The target was a VRR-NUC domain-containing protein from Sphingomonas. Its binding site spanned a helical surface and the two ends of the chain.

Target sequence: MRPEDALQASVAAYLDVALPSASWWTATANGAFLGGDVKRRAIQSRRMKAAGVKNGTPDILIVWDGRLFAVELKTAKGKLTESQKDASDAIVGAGGGWTVARSIDDVSAFLRAHNVPVRA

Starting binder, 66 residues: SAIERTLKKIRELYEEKKKENLSEPELIIFAFKEYKKAVKHFEKKGYSEEKLEEFRTMFLSLVFSV

This is the structural model for those sequences.
Amino acid sequence: MRPEDALQASVAAYLDVALPSASWWTATANGAFLGGDVKRRAIQSRRMKAAGVKNGTPDILIVWDGRLFAVELKTAKGKLTESQKDASDAIVGAGGGWTVARSIDDVSAFLRAHNVPVRA
Amino acid sequence: SAIERTLKKIRELYEEKKKENLSEPELIIFAFKEYKKAVKHFEKKGYSEEKLEEFRTMFLSLVFSV
């Protein structure tokens, strides 16, 4: 399994078990339909942008108590892009939470720091 | 208790699984798969929601222990 896919699956497994019942979360579909040749990918990207899909959208979105908590997943060597930094600034500026996570430990610590009542 | 024995079994399976060439996230995915099997087993045995919550809390504590 690719390192990025394994990280995301581990976080998904954790969130399914640990989040309070009055919460909601989703993985975002970053790049999910960008297969095929270069021309097909360019067409799909333009259509998604026209539909309002933004570059830098965090990998995980969590809602609890009327607040948004966004998680950008990075492997140990991954770095933030400029669009990811722009999304972070916008989300935090709007009163949401945003973090980079490299493990389920990071996700748990982030949610606890925001007083989300996660189980462990 | 049955819950404590099951948590011990999951930890043992996890340690044996670590001998494979797997990343930490892959090992965590394995641990959660074993947890879900155990939840189904306890549900079939008629465990209350309170006991299932006890198991969930103890399992998550185990996952974050080193």

Structures and outcomes alike were computed, with each mutation judged from a predicted complex and never measured. Each design was built on, and compared with, the best so far, called the working design. Mutated residues belong to the binder, and the residues they touch to the target.

## Design 1: Phe32 and Arg56

This design changed phenylalanine 32 to glutamate and arginine 56 to glutamine. Phe32 had covered the target's Ala13, Tyr14 and Val17, while Arg56 lay against Val17 and Arg119. The complex was predicted to form far less readily, with no reliable placement of the binder. Charge on a greasy patch may have been costly, though neither mutation was tested alone.

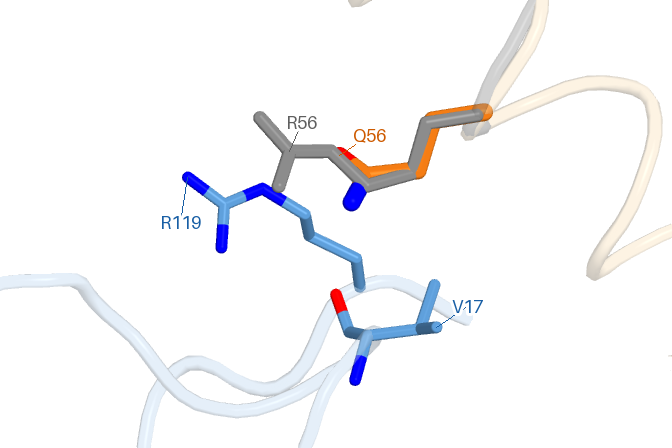
Arginine 56 to glutamine on the earlier pose, with the old side chain gray, the new one orange, and target Val17 and Arg119 blue. Only one of the repeated predictions is pictured each time, with dashes for its possible hydrogen bonds; only those that persist from model to model count as bonds in the text.

## Design 2: Phe64

Next came phenylalanine 64 to leucine. The ring had touched the target's Tyr14, Ile104, Asp105, Ser108 and Ala120. Predicted affinity was much lower, and the binder's position became uncertain. A smaller side chain may have filled this site less well in this particular binder.

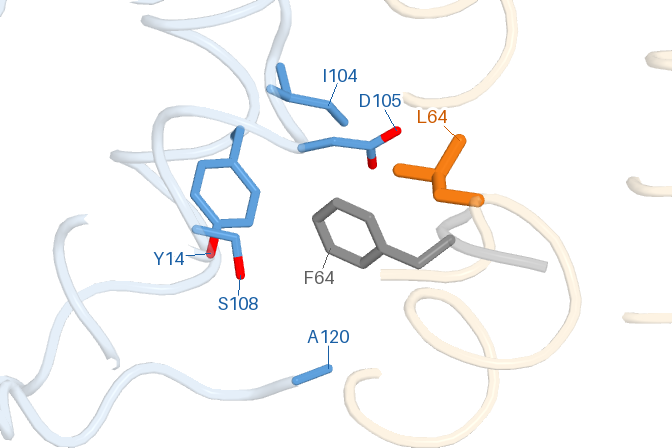
Phenylalanine 64 to leucine on the earlier pose, near target Tyr14 and Ile104.

## Design 3: Glu26

The mutation was glutamate 26 to proline, at a residue that only grazed the target's Met1 and Ala6. According to the model, binding likely weakened sharply. No dependable complex emerged, perhaps because a second proline beside Pro25 distorted the start of the binder's second helix.

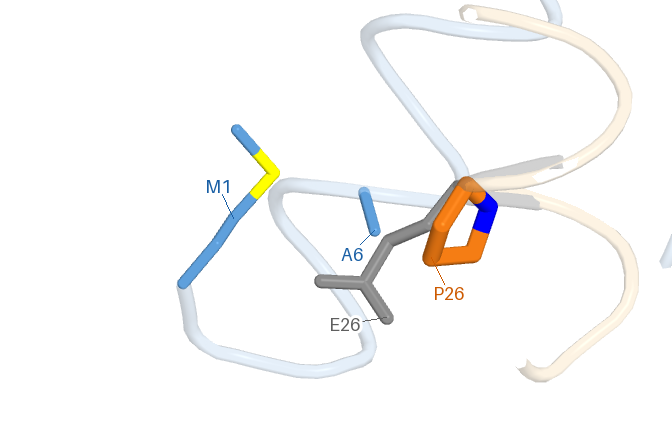
Glutamate 26 to proline, near target Met1 and Ala6.

## Design 4: Glu53 and Phe64

Glutamate 53 to methionine was paired with phenylalanine 64 to tyrosine. Glu53 had formed a salt bridge with the target's Arg119, and Phe64 sat by Tyr14 and Ile104. The complex was expected to form much less readily, and its arrangement was unresolved. The lost charge pair, the added hydroxyl or both could have been responsible.

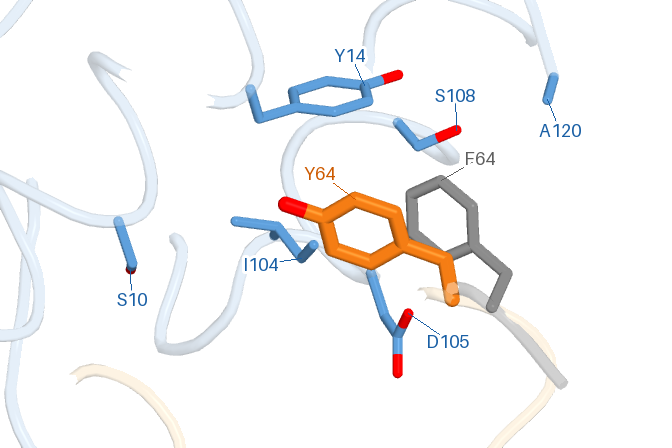
Phenylalanine 64 to tyrosine on the earlier pose, near target Tyr14, Ile104 and Asp105.

## Design 5: Leu60

This design changed leucine 60 to valine. Leu60 had nestled among the target's Tyr14, Val17, Ala18, Arg119 and Ala120. Computed affinity fell steeply. Valine kept only Val17 and Ala120, suggesting it was too short. Elsewhere the binder gained contacts with Met1, Asp16 and Val17, but Phe32 lost Tyr14, and Phe64 lost Asp105 and Ser108.

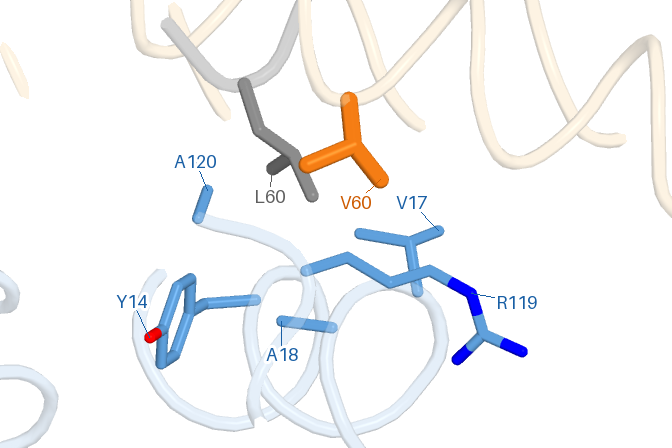
Leucine 60 to valine, among target Tyr14, Val17 and Ala120.

## Design 6: Glu26 and Ile29

Glutamate 26 to glutamine came with isoleucine 29 to leucine. Glu26 had brushed the target's Met1 and Ala6, while Ile29 rested on Ala6, Ala9 and Ser10. The model suggested far weaker binding. Gln26 kept its light contacts, but Leu29 lost Ala6. Isoleucine's shape may fit these small residues better, although the lost charge could also have mattered.

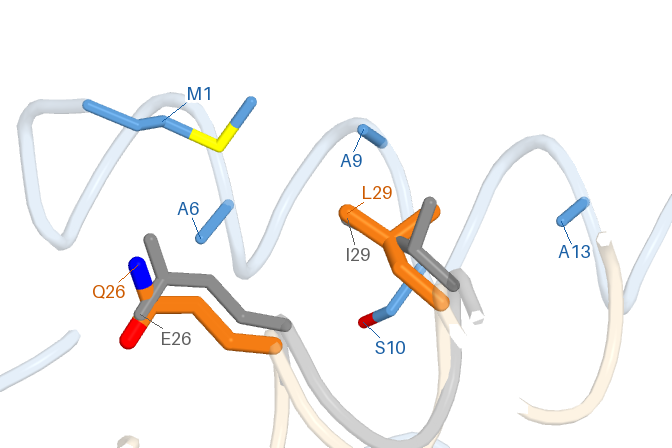
Isoleucine 29 to leucine and glutamate 26 to glutamine, near target Ala6, Ala9 and Ser10.

## Design 7: Pro25

Here the mutation was proline 25 to glycine. The ring had leaned on the target's Ala6 and Leu7. The partners were predicted to associate far less readily, without a trustworthy arrangement. Glycine probably sacrificed both hydrophobic contact and backbone stiffness.

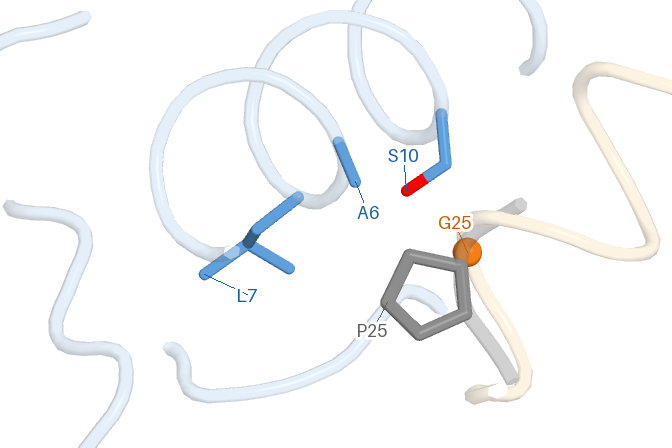
Proline 25 to glycine, near target Ala6 and Leu7.

## Design 8: Ile29 and Arg56

This design combined isoleucine 29 to tyrosine with arginine 56 to tryptophan. Ile29 had met the target's Ala6, Ala9 and Ser10, and Arg56 its Val17 and Arg119. Modelled affinity was much lower, and the binder could not be placed convincingly. Either bulky ring might have crowded the interface.

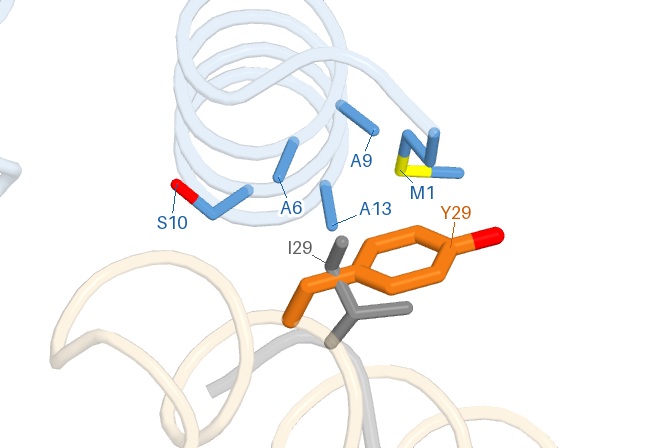
Isoleucine 29 to tyrosine, near target Ala6, Ala9 and Ser10.

## Design 9: Arg56 and Phe64

Arginine 56 to methionine accompanied phenylalanine 64 to glutamine. Arg56 had sat close to the target's like-charged Arg119, and Phe64 against Tyr14 and Ile104. By the model's account, binding likely suffered greatly. No clear docking remained, so any relief from repulsion may have been outweighed by lost packing.

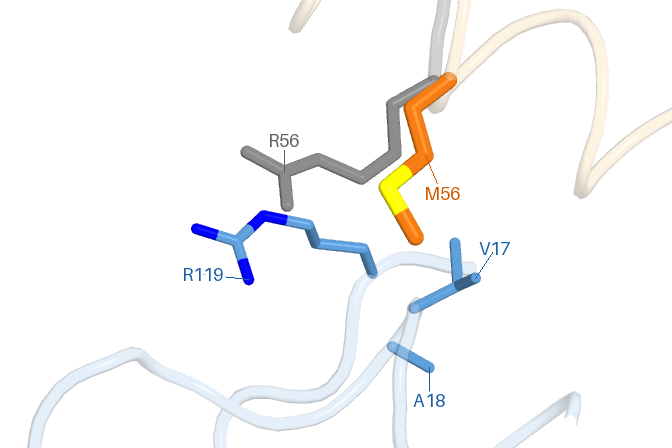
Arginine 56 to methionine on the earlier pose, near target Val17 and Arg119.

## Design 10: Leu60

This design changed leucine 60 to isoleucine, where leucine had reached from the target's Tyr14 to Ala120. The complex was predicted to form less readily. Like valine, isoleucine retained only Val17 and Ala120. Both branch next to the backbone, so shape apparently mattered as well as size.

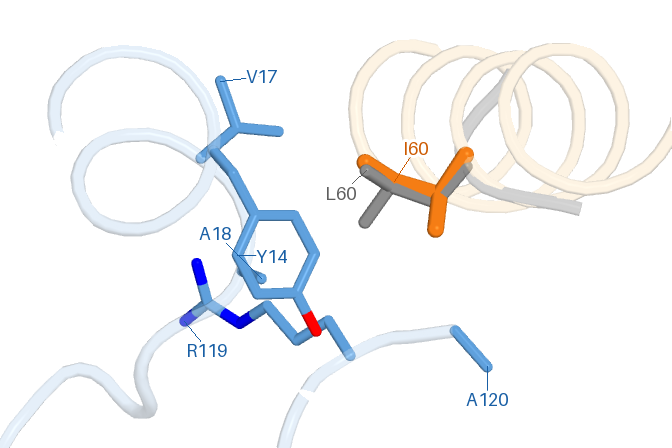
Leucine 60 to isoleucine, among target Tyr14, Val17 and Ala120.

## Design 11: Thr57

Next was threonine 57 to asparagine, at a position with no consistent target contact. Predicted affinity was higher, and this became the working design. Asn57 lightly touched the target's Arg119 and Ala120. Its amide may suit the polar end of that chain, though such faint contacts explain little.

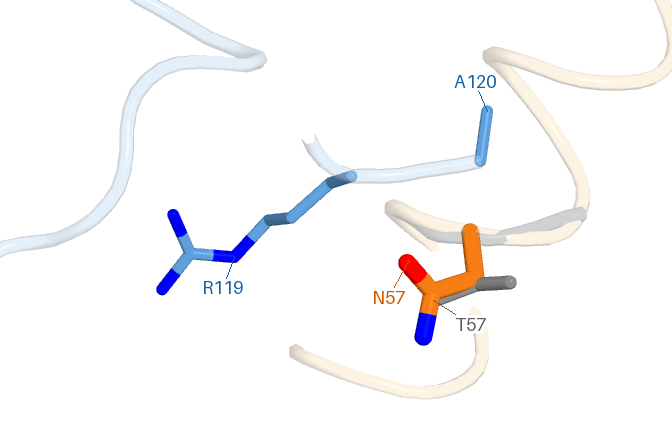
Threonine 57 to asparagine, near target Arg119 and Ala120.

## Design 12: Ile28 and Glu53

With Asn57 in place, isoleucine 28 to tyrosine joined glutamate 53 to tryptophan. Ile28 had touched the target's Ser10 and Ile104, and Glu53 had paired with Arg119. The model indicated much weaker binding and left the binder's location in doubt. Added bulk or the missing salt bridge could account for this.

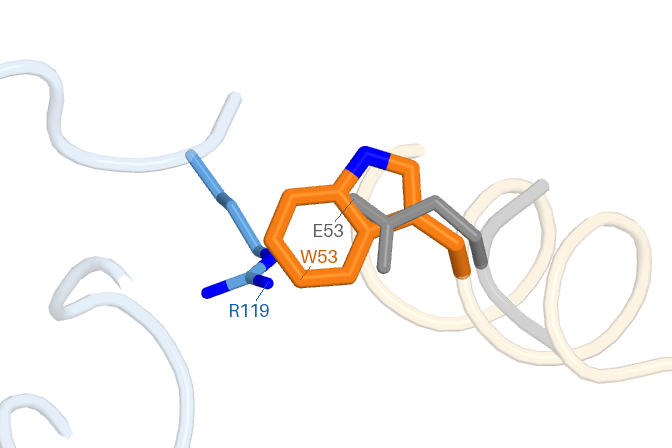
Glutamate 53 to tryptophan on the earlier pose, beside target Arg119.

## Design 13: Ile29 and Leu60

Isoleucine 29 to valine was combined with leucine 60 to isoleucine. The original residues had contacted, among others, the target's Ala6 and Tyr14, respectively. The complex was expected to form far less readily. Both contacts vanished, although Ile60 kept its other partners this time. Two small gaps in packing may have added up.

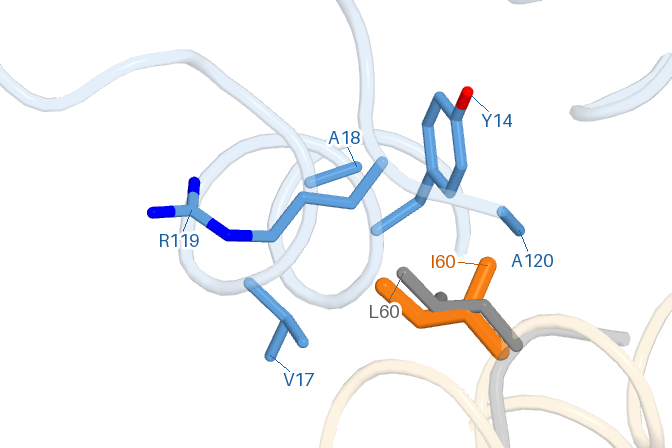
Leucine 60 to isoleucine, among target Tyr14, Ala18 and Arg119.

## Design 14: Pro25

Proline 25 to glycine returned, now alongside Asn57, again replacing the ring that met the target's Ala6 and Leu7. Computed affinity was far below the working design's, with no credible complex. Asn57 apparently could not compensate for losing proline.

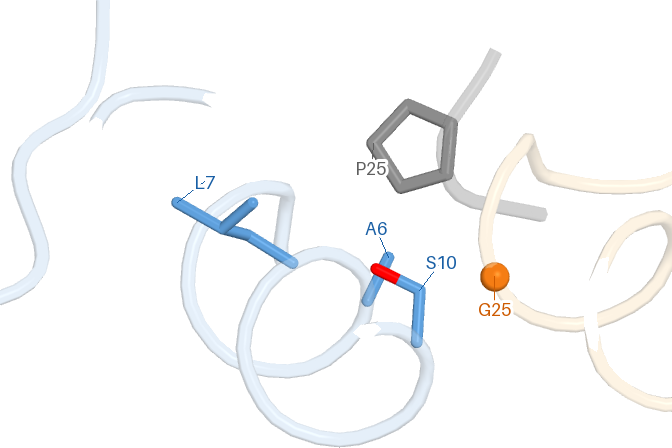
Proline 25 to glycine, near target Ala6, Leu7 and Ser10.

## Design 15: Tyr47 and Phe64

This design paired tyrosine 47 to phenylalanine with phenylalanine 64 to leucine. Tyr47 lay in a loop without lasting target contact, while Phe64 touched the target's Tyr14, Ile104, Asp105 and Ser108. From what the model said, binding likely improved, and both mutations entered the working design.

Leu64 preserved those contacts, Phe47 stayed off the interface, and Asn57 gained a hydrogen bond to the backbone of the target's Ala120. Since Leu64 alone had fared poorly in design 2, its effect probably depended on Asn57, Phe47 or both.

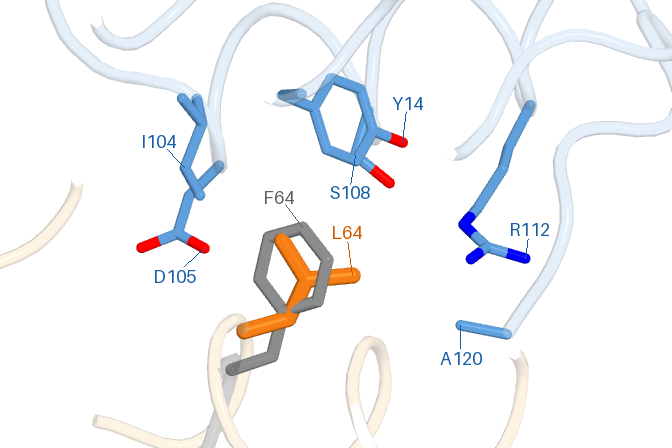
Phenylalanine 64 to leucine, among target Tyr14, Ile104, Asp105 and Ser108.

## Design 16: Glu26 and Phe32

Glutamate 26 to leucine came with phenylalanine 32 to leucine. Glu26 had skimmed the target's Met1 and Ala6, and Phe32 had spanned Ala13, Tyr14 and Val17. The complex was predicted to form much less readily, with no settled geometry. Leucine may have covered less of Phe32's patch, but the two effects could not be separated.

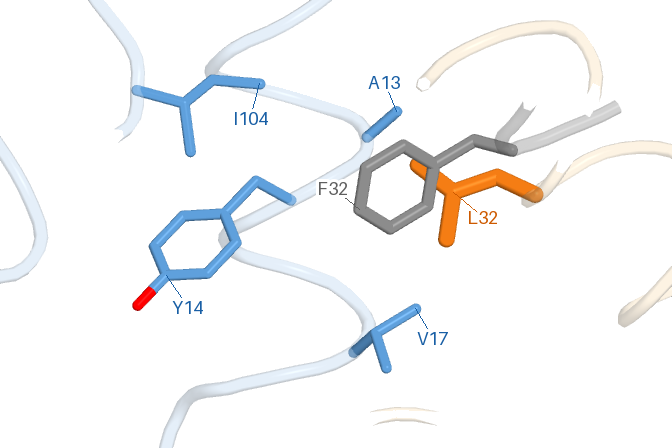
Phenylalanine 32 to leucine, near target Ala13, Tyr14 and Val17.

## Design 17: Leu64

The mutation was leucine 64 to lysine, where leucine had rested against the target's Tyr14, Ile104, Asp105 and Ser108. Predicted affinity was lower. Lysine hydrogen-bonded to Ser108 and Ala120's backbone, but left Tyr14 and Ile104 and approached the positive Arg112. The new bonds probably could not offset lost hydrophobic contact and repulsion.

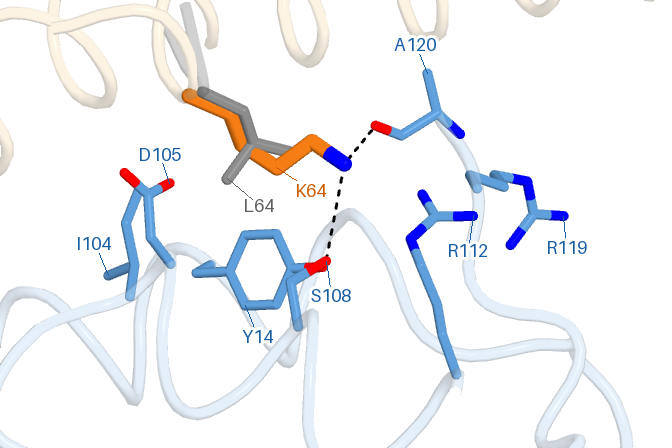
Leucine 64 to lysine, near target Ser108, Arg112 and Ala120.

## Design 18: Ser61

This design changed serine 61 to threonine. Ser61 had made only glancing contact with the target's Ala120. The model pointed to far weaker binding and gave no reliable arrangement. That faint contact does not explain so large an effect.

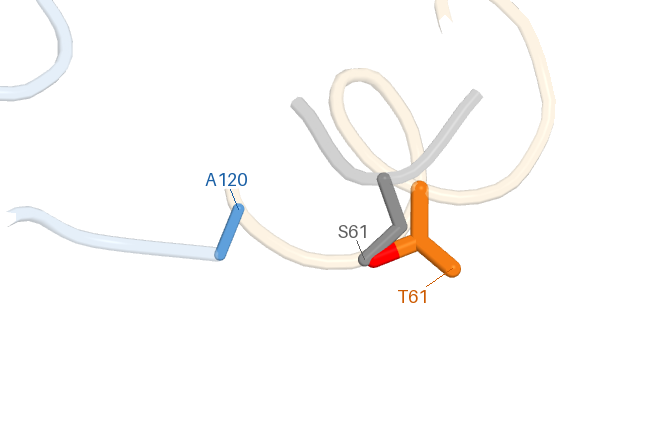
Serine 61 to threonine on the earlier pose, beside target Ala120.

## What the predictions favored

Design 15 was best overall, carrying Phe47, Asn57 and Leu64. It was predicted to bind far better than the starting binder, with a confidently modelled interface.

Final sequence: SAIERTLKKIRELYEEKKKENLSEPELIIFAFKEYKKAVKHFEKKGFSEEKLEEFRNMFLSLVLSV

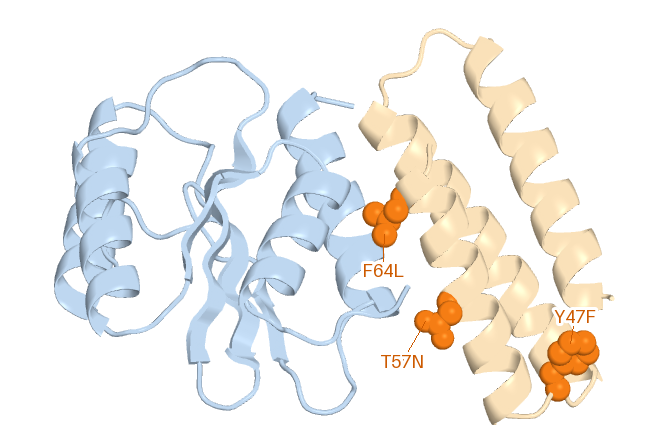
The final complex, with the target pale blue, the binder pale orange and changed side chains as orange spheres.

The predictions favored closely fitted hydrophobic side chains along the target's first helix. The binder's Pro25 met Ala6 and Leu7, and Leu60 reached Tyr14, which neither valine nor isoleucine did. Ile28, Ile29 and the aromatic Phe32 also looked worth keeping, though they were changed only in pairs of mutations. Position 64 favored a nonpolar side chain against the target's Tyr14 and Ile104, with leucine doing well only alongside Asn57 and Phe47.

Near the target's tail, the favored binder used polar partners: Glu53 for Arg119, and Asn57 and Arg56 for the backbones of Ala120 and Val17, respectively. The predictions argued against glycine at 25, proline at 26, threonine at 61, branching next to the backbone at 60, and positive charge at 64, close to the target's Arg112.